The binder, a helical minibinder of 78 residues, covered a mostly helical surface of a DUF2695 domain-containing protein from Pseudomonadota. One part of that surface set a tryptophan among basic side chains, while another placed acidic residues around a loop bearing a phenylalanine.

Target sequence: MKTALGSRVAFMKTEDRNRKNAWKAQQRQEAQSAFPLSNVLLESLFQSVETRVENEGCDHTYRFTSGWLSDHQLASTPVLDWLAEHGGFCDCEVVANARDHWEQNK

Starting binder: NNSEEWDILLRNYEFYKHMYKIYRKKFRKIRAMLAYMKENGANEGEYAILYEEYKKIRRILRIIHRLKKKAERELEKQ

Predicted complex (target, then binder):
């Protein structure tokens, strides 16, 4: 039988783990609810931009991202806003930062 | 003292998240103004001044993003 002190420490460690897990789950749910496109479309976007950046380099604009959105007849403002929310301020940062955010939370 | 550590780390993360939100709003407004000026043939001098502010805000957001991601990683380790 654990001592009263040992039981309190074990309970506090469990409550800490539960609180941390709840926070992580909430972050993921909030992230998923904010995705501006389906996961299929976001995968396509990131793959296309990555390929173009690897082949042609980044000019520090959204030229490949904007081109992809135009080709898919998608409004650019909500997607660009979301990309900038997650550190994507040019095509290379879209691939490096925004994609990482999406991969962690999809 | 993991609970105290978590609370300190969480406050740090929330600080950068809040700062990012503030500068993100400024960024969106400047981007919208630049787009409007480009479509309506605005004075090149006025555009250039606003574009320099846009780059400044973008640089600040890049810094805060790195700090926010670092704080997030510290929380994930717990």
């Amino acid at each position: 039988m654990k001592t009263a002190l040992g039981s309190r420490v074990a309970f506090m460690k469990t409550e800490d783990r539960n609180r941390k897990n709840a926070w992580k789950a909430q972050q993921r749910q909030e992230a998923q609810s904010a995705f501006p496109l389906s996961n299929v479309l976001l995968e396509s976007l990131f793959q296309s931009v990555e390929t173009r950046v690897e082949n042609e380099g980044c000019d520090h604009t959204y030229r490949f991202t904007s081109g992809w959105l135009s080709d898919h007849q998608l409004a650019s403002t909500p997607v660009l806003d979301w990309l900038a929310e997650h550190g994507g301020f040019c095509d290379c940062e879209v691939v490096a930062n925004a994609r990482d955010h999406w991969e962690q939370n999809k | 003292n993991n609970s105290e550590e978590w609370d300190i780390l969480l406050r740090n993360y929330e600080f950068y998240k809040h700062m990012y939100k503030i500068y993100r709003k400024k960024f969106r407004k400047i981007r919208a103004m630049l787009a409007y000026m480009k479509e309506n043939g605005a004075n090149e001098g006025e555009y250039a001044i606003l574009y320099e502010e846009y780059k400044k805000i973008r640089r600040i957001l890049r810094i805060i993003h790195r700090l926010k991601k670092k704080a997030e990683r510290e929380l994930e380790k717990q």

All structures and binding outcomes described here were computational estimates, and none was measured. Each mutant was made from the best design so far and compared with it. Substitutions always refer to the binder.

## Mutant 1

Ser3Leu, Lys17Tyr, Lys69Met and Leu75Met were combined. Ser3 had hydrogen-bonded to target Arg19 and Leu75 had rested on target Trp23, while both lysines only grazed the target. The mutant was predicted to bind much worse and was dropped. Leu3 lay against target Asp16 and Arg19, Tyr17 hydrogen-bonded to target Glu85, Met75 stayed on Trp23, and Met69 made no lasting contact. Lost hydrogen bonds, from binder position 3 and from binder His65 to the target backbone, may have outweighed the gains.

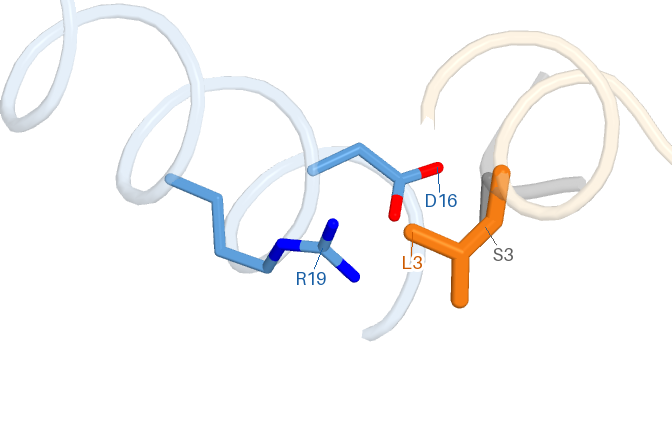
Ser3Leu beside target Asp16 and Arg19, with the old side chain gray, the new one orange and target residues blue. Here and below, any dashes link polar atoms that lie close in one sampled model; the text counts only contacts that most of the models share.

## Mutant 2

Leu61Tyr and Arg62Leu replaced two residues lying against target Phe89; Arg62 had also formed a salt bridge with target Glu93. The result was expected to be a much weaker binder and was set aside. No reliable bound arrangement emerged. Crowding by the tyrosine or removal of the charge pair could have been responsible.

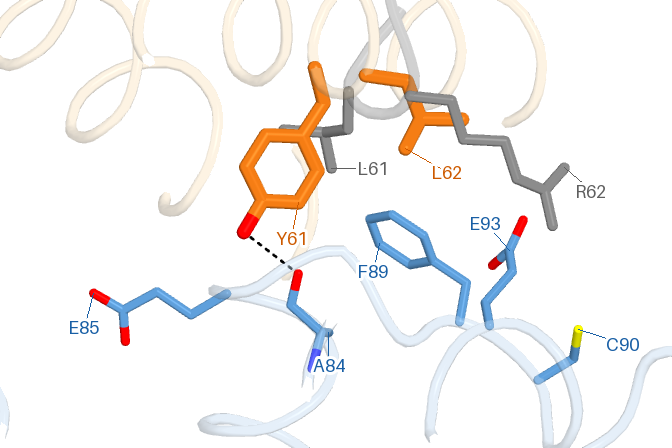
Leu61Tyr and Arg62Leu near target Phe89 and Glu93.

## Mutant 3

Asp7Phe removed a salt bridge to target Arg19, and Glu14Ser shortened a residue that brushed target Trp23. Together they were predicted to be harmful and were not kept. Phe7 scarcely reached the arginine, and Ser14 had no stable partner. The missing charge pair was the likeliest cause.

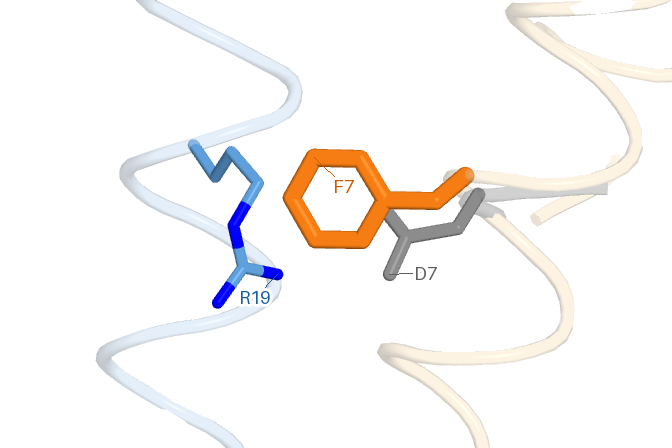
Asp7Phe beside target Arg19.

## Mutant 4

Ser3Ala, Leu61Met, Arg62Tyr and Gln78Arg altered residues that had met target Arg19, Phe89, Phe89 with Glu93, and Lys20, respectively. Predicted binding was far worse, and the mutant was discarded. Its placement on the target was uncertain. The resemblance to mutant 2 cast suspicion on binder positions 61 and 62, without separating them.

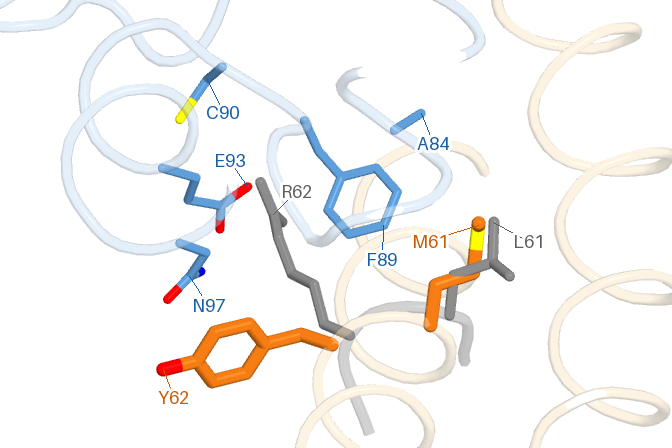
Arg62Tyr and Leu61Met near target Phe89, Glu93 and Asn97.

## Mutant 5

Ala48Arg changed a residue with no lasting target contact, and Glu76Met one that lightly touched target Trp23 and Lys24. This mutant was predicted to bind better and became the best design so far. Arg48 remained unengaged, whereas Met76 settled against target Lys24 and hydrogen-bonded to it through the backbone. Methionine plausibly suited the hydrocarbon stem of the lysine, although Arg48 may have contributed indirectly.

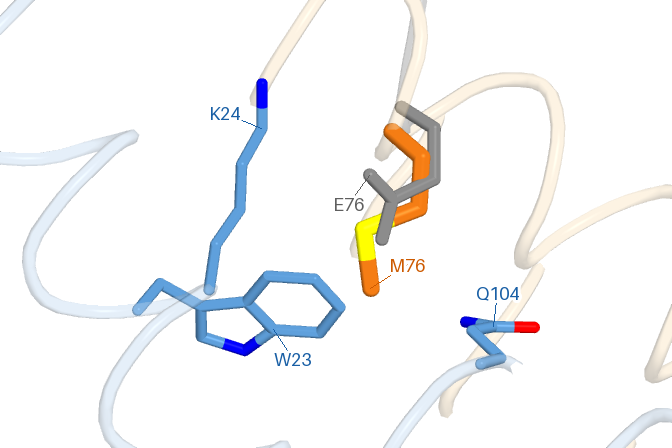
Glu76Met near target Trp23 and Lys24.

## Mutant 6

Trp6Asp was paired with Met76Trp. Trp6 had lain across target Arg19, Lys20 and Trp23, and Met76 against target Lys24. The pair was predicted to be very harmful and was rejected. Trp76 covered target Trp23 and Lys24, but Asp6 held nothing steadily. A short carboxylate probably could not replace the broad face of the indole ring.

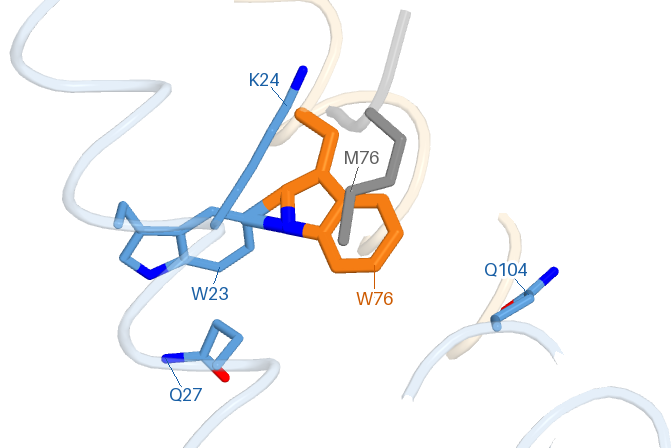
Met76Trp near target Trp23 and Lys24.

## Mutant 7

Arg24Lys and Lys68His both lay near target Glu85, which Arg24 had engaged through packing and a salt bridge and Lys68 had only skimmed. A weaker binder was expected, so neither was retained. Lys24 preserved the arginine's interactions, while His68 lost touch. These small differences did not clearly explain the decline.

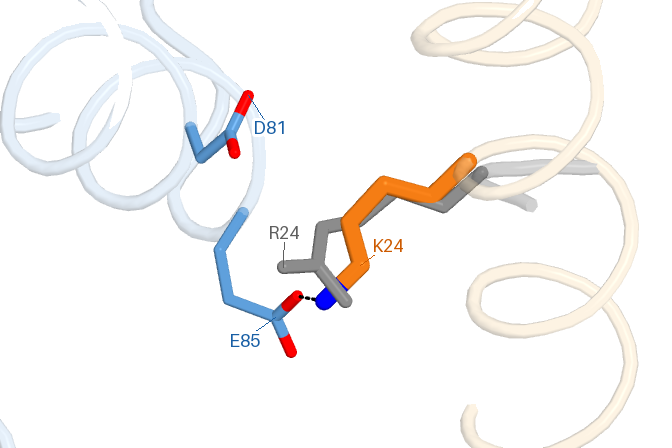
Arg24Lys near target Asp81 and Glu85.

## Mutant 8

Asp7Gln and Arg62Val replaced the salt-bridge partners of target Arg19 and Glu93; Arg62 had also leaned on target Phe89. The mutant was predicted to bind worse and went no further. Gln7 disengaged, and Val62 hardly reached Glu93. Binder Arg58 took over the bridge to Glu93 but left Phe89, apparently an incomplete compensation.

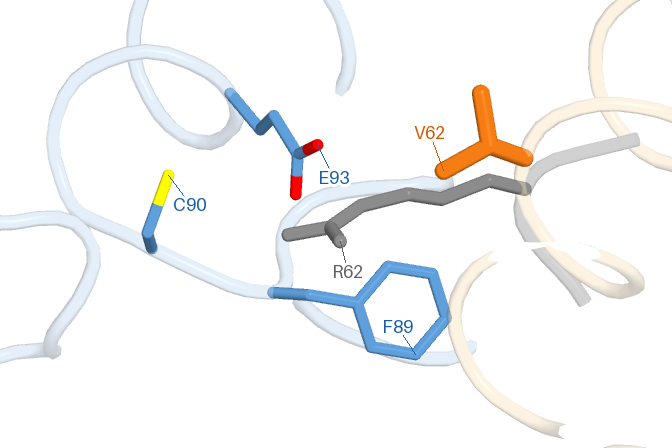
Arg62Val near target Phe89 and Glu93.

## Mutant 9

Asn2Asp changed a residue at the fringe of target Asp16 and Lys20. Tyr20Ala removed a ring that had rested on target Glu85 and hydrogen-bonded to the backbone of Ala84 and Glu85. The combination was predicted to be helpful and was carried forward. Asp2 only grazed target Lys20, and Ala20 had no steady contact. Binder Phe27 and Arg31 now met target Tyr62, and binder His65 gained target Phe89 while losing its hydrogen bond to His86. This repacking may have helped, but the contacts gave no clear explanation.

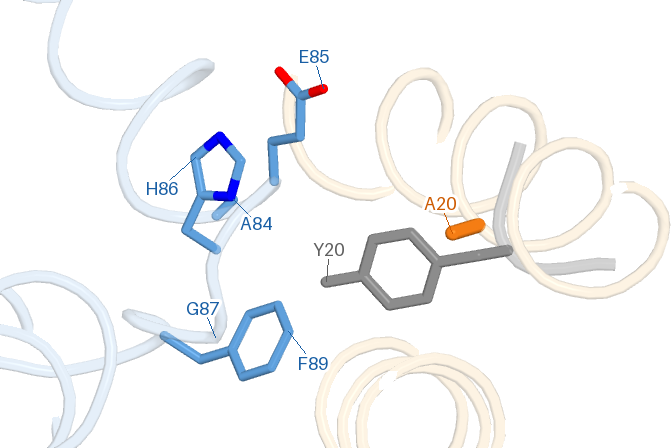
Tyr20Ala near target Ala84, Glu85 and Phe89.

## Mutant 10

In Arg58Tyr and Leu75Glu, the arginine had touched target Phe89 and the backbone of His60, and the leucine had covered target Trp23. The mutant was expected to be a far weaker binder and was abandoned. It could not be positioned with confidence. Placing a carboxylate against the tryptophan was a plausible cost, though the tyrosine could also have interfered.

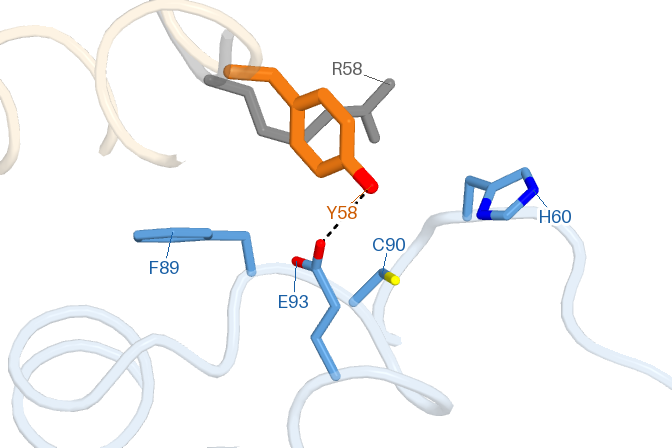
Arg58Tyr near target His60 and Phe89.

## Mutant 11

Arg28Gln removed a salt bridge to target Asp81, and Met76Trp enlarged a residue lying on target Trp23 and Lys24. The pair was predicted to be harmless, but without a gain it was not adopted. Gln28 hydrogen-bonded to the backbone of target Leu80, and binder Arg31 also lost its bridge to Asp81. Trp76 kept the methionine's contacts and added target Arg28. Its apparent tolerance here pointed to Trp6Asp as the main liability in mutant 6.

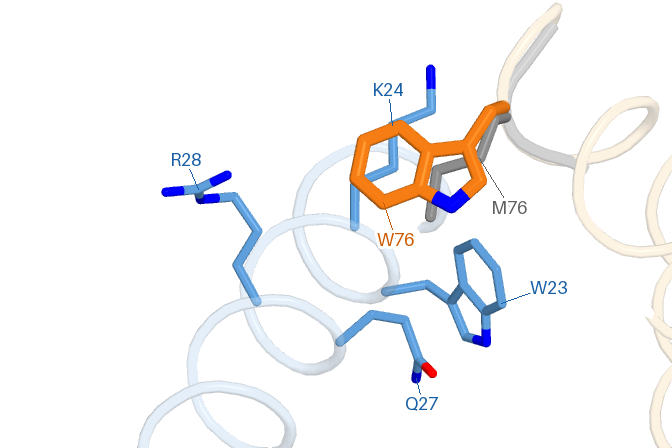
Met76Trp near target Trp23, Lys24 and Arg28.

## Mutant 12

Phe27Lys, Arg28Tyr, His65Asp and Lys68Met came together. Phe27 had contacted target Tyr62, Ala84 and Phe89, and His65 target His86, Gly87 and Phe89. Arg28 had paired with target Asp81, and Lys68 with the backbone of target Glu85. The mutant was predicted to bind much worse and was dropped. The binder shifted: Lys27 and Met68 disengaged, Tyr28 merely leaned on Asp81, and Asp65 brushed target Ala84 and Glu85. Exchanging rings for charges around the loop probably contributed.

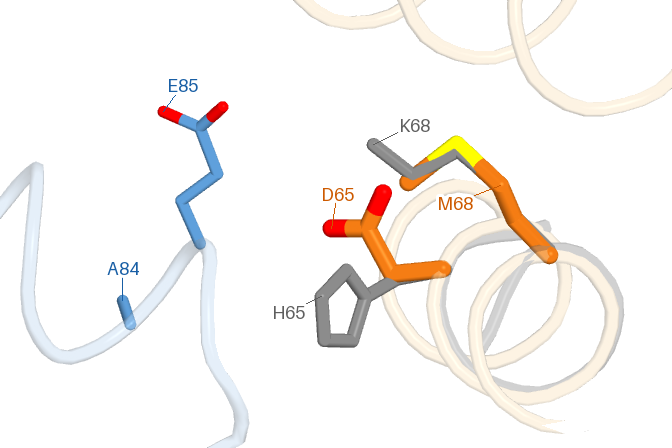
His65Asp and Lys68Met near target Ala84 and Glu85, with the old binder laid onto the new pose.

## Mutant 13

Ala20Tyr and Lys21Ala changed residues without stable contacts. They accompanied Arg58Glu, where arginine had met target His60 and Phe89, and His65Tyr, where histidine had met target His86, Gly87 and Phe89. This was expected to be a stronger binder, and it became the best design so far. The restored Tyr20 lay on target Glu85 and hydrogen-bonded to the backbone of Ala84. Ala21 stayed free, and Glu58 retained Phe89. Tyr65 hydrogen-bonded to the backbone of target His86 and packed against His86, Gly87 and Asn97, while binder Arg24 bridged target Asp81 and Glu85. The tyrosines may have secured the loop and its surroundings, but no substitution was isolated.

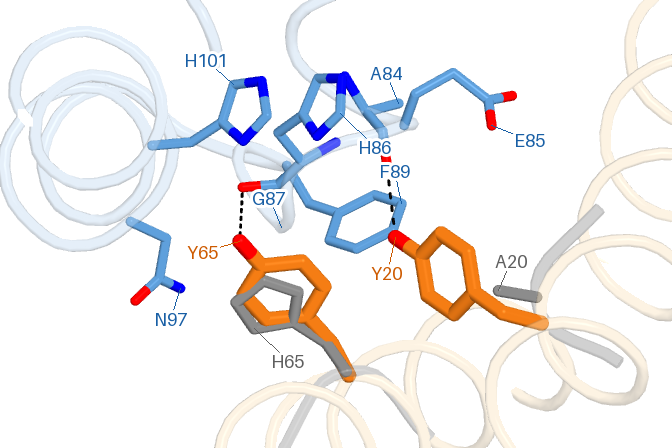
His65Tyr and Ala20Tyr near target Ala84, Glu85, His86, Gly87 and Asn97.

## Mutant 14

Asp7Thr, Leu10Glu, Arg24Lys and Leu75Phe were introduced. Asp7 had paired with target Arg19, both leucines had flanked target Trp23, and Arg24 had bridged target Asp81 and Glu85. The set was predicted to be strongly harmful and was discarded. Thr7 barely reached Arg19, and Glu10 paired with it instead of covering Trp23. Phe75 stayed on the tryptophan, while Lys24 lost the salt bridge to Asp81. Reduced cover over Trp23 was one likely cost.

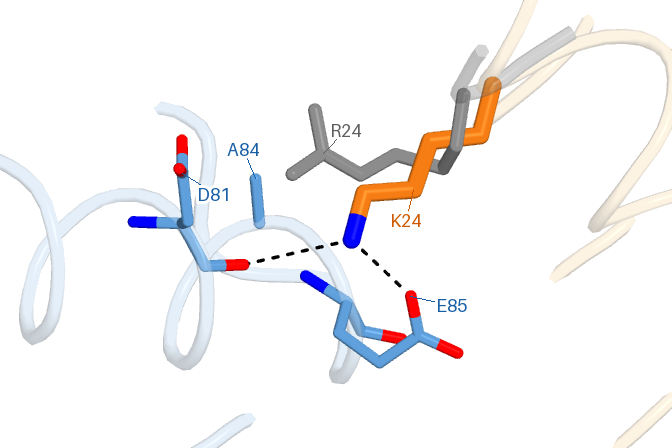
Arg24Lys near target Asp81, Ala84 and Glu85.

## Mutant 15

Arg24Leu removed the charge facing target Asp81 and Glu85, and Lys38Glu reversed one with no steady partner. The mutant was predicted to bind about as well and was not taken forward. Glu38 remained free. Leu24 preserved packing on target Ala84 and Glu85, while binder Arg28 picked up Asp81, which may have offset the lost bridges.

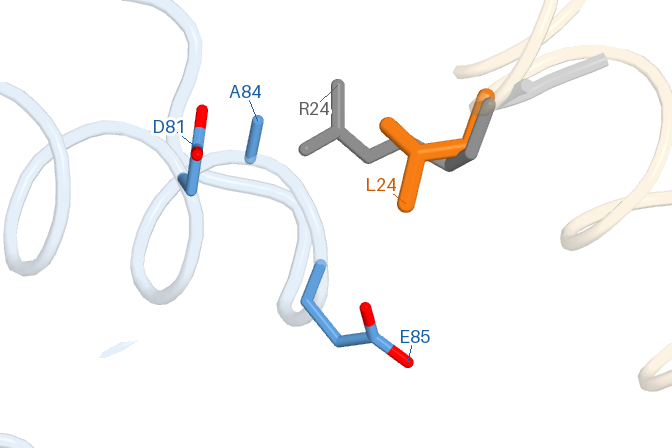
Arg24Leu near target Asp81, Ala84 and Glu85.

## Mutant 16

Arg24Ala and Arg31Phe removed partners of target Asp81 and, for Arg24, Glu85. Glu58Gly removed a side chain from target Phe89, and Tyr65Leu replaced the ring spanning target His86, Gly87 and Asn97. Much worse binding was predicted, and the mutant was rejected. Ala24, Phe31 and Gly58 all disengaged, Leu65 kept only Asn97, and binder Arg62 slipped off Phe89. The losses were probably cumulative.

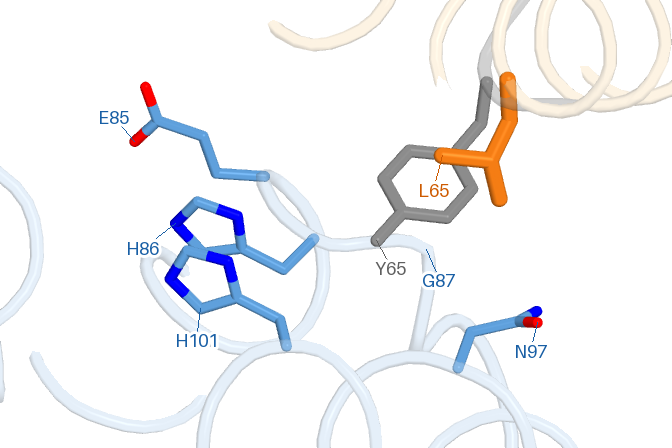
Tyr65Leu near target His86, Gly87 and Asn97.

## Mutant 17

Trp6Asp and Tyr13Met replaced rings lying on target Trp23. Arg28Trp removed a bridge to target Glu85, and Tyr65His shortened the residue bonded to target His86. The mutant was expected to be a much weaker binder and was set aside. Asp6 paired with target Lys20, Met13 only grazed Trp23, and Trp28 met target Leu80 and Ala84. His65 lost the hydrogen bond and target Asn97. Even with a salt bridge, aspartate seemed a poor replacement for Trp6, though other losses could have contributed.

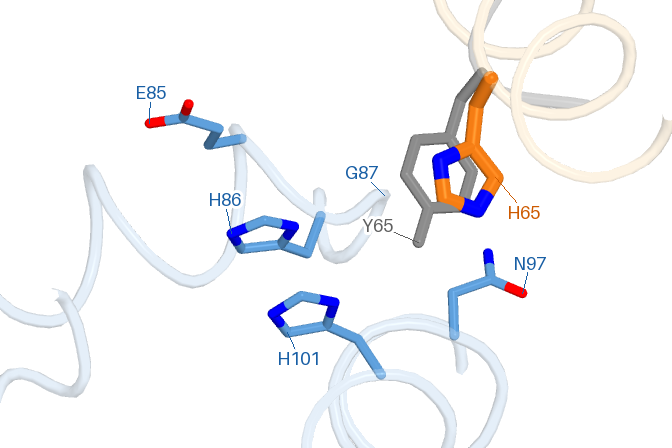
Tyr65His near target His86, Gly87 and Asn97.

## Mutant 18

Trp6Tyr reduced the ring covering target Arg19, Lys20 and Trp23, and Tyr65Asn removed the one over target His86, Gly87 and Asn97. The pair was predicted to be harmful and was not kept. Tyr6 retained Arg19 and Lys20 but missed Trp23, and Asn65 only skimmed its neighbors. Both replacements appeared too small for their sites.

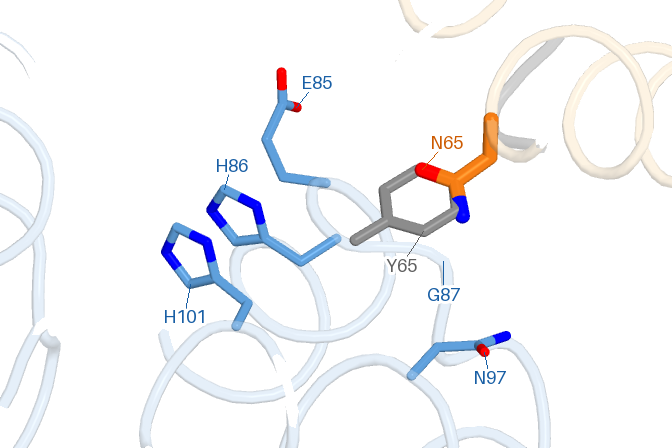
Tyr65Asn near target His86, Gly87 and Asn97.

## Mutant 19

Arg24His replaced the partner of target Asp81 and Glu85, and Lys68Arg a residue that brushed Glu85. Predicted binding was essentially unchanged, so the best design so far stood. His24 packed against and hydrogen-bonded to both acidic residues, and Arg68 formed a salt bridge with Glu85. These contacts may have balanced the loss of the Arg24 bridges and of the hydrogen bond from binder Tyr65.

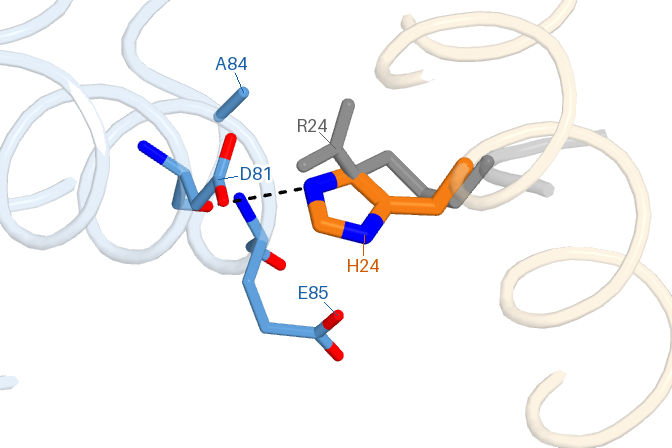
Arg24His near target Asp81, Ala84 and Glu85.

## The final design and its target

Mutant 13 was the best overall and was predicted to bind far better than the starting design, with a confidently modelled interface. It carried Asn2Asp, Lys21Ala, Ala48Arg, Arg58Glu, His65Tyr and Glu76Met, with position 20 returned to tyrosine.

Final binder: NDSEEWDILLRNYEFYKHMYAIYRKKFRKIRAMLAYMKENGANEGEYRILYEEYKKIERILRIIYRLKKKAERELMKQ

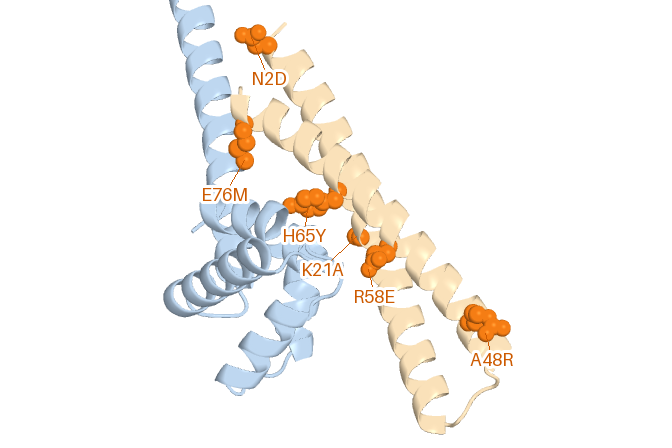
The final complex, with the target pale blue, the binder pale orange and side chains that differ from the start as orange spheres.

Since substitutions always came in groups, preferences at single positions remained inferences. Around target Trp23, the predictions favored broad hydrophobic cover from binder Trp6, Leu10, Tyr13 and Leu75, with Asp7 pairing with target Arg19 and a large nonpolar residue at binder position 76 against target Lys24.

At the loop, they favored binder Phe27, Leu61 and Arg62 around target Phe89, with the arginine also reaching Glu93, and binder Tyr65 over target His86, Gly87 and Asn97. Binder arginines 24, 28 and 31 complemented target Asp81 and Glu85, with some freedom: leucine or histidine at 24 was tolerated when another arginine stepped in, although both lysine mutants fared worse. Binder Tyr20 fitted there but did not appear essential.

The predictions argued against acidic residues at binder positions 6, 10 and 75, against removing the charges at 7 and 62, and against shrinking the tyrosine at 65.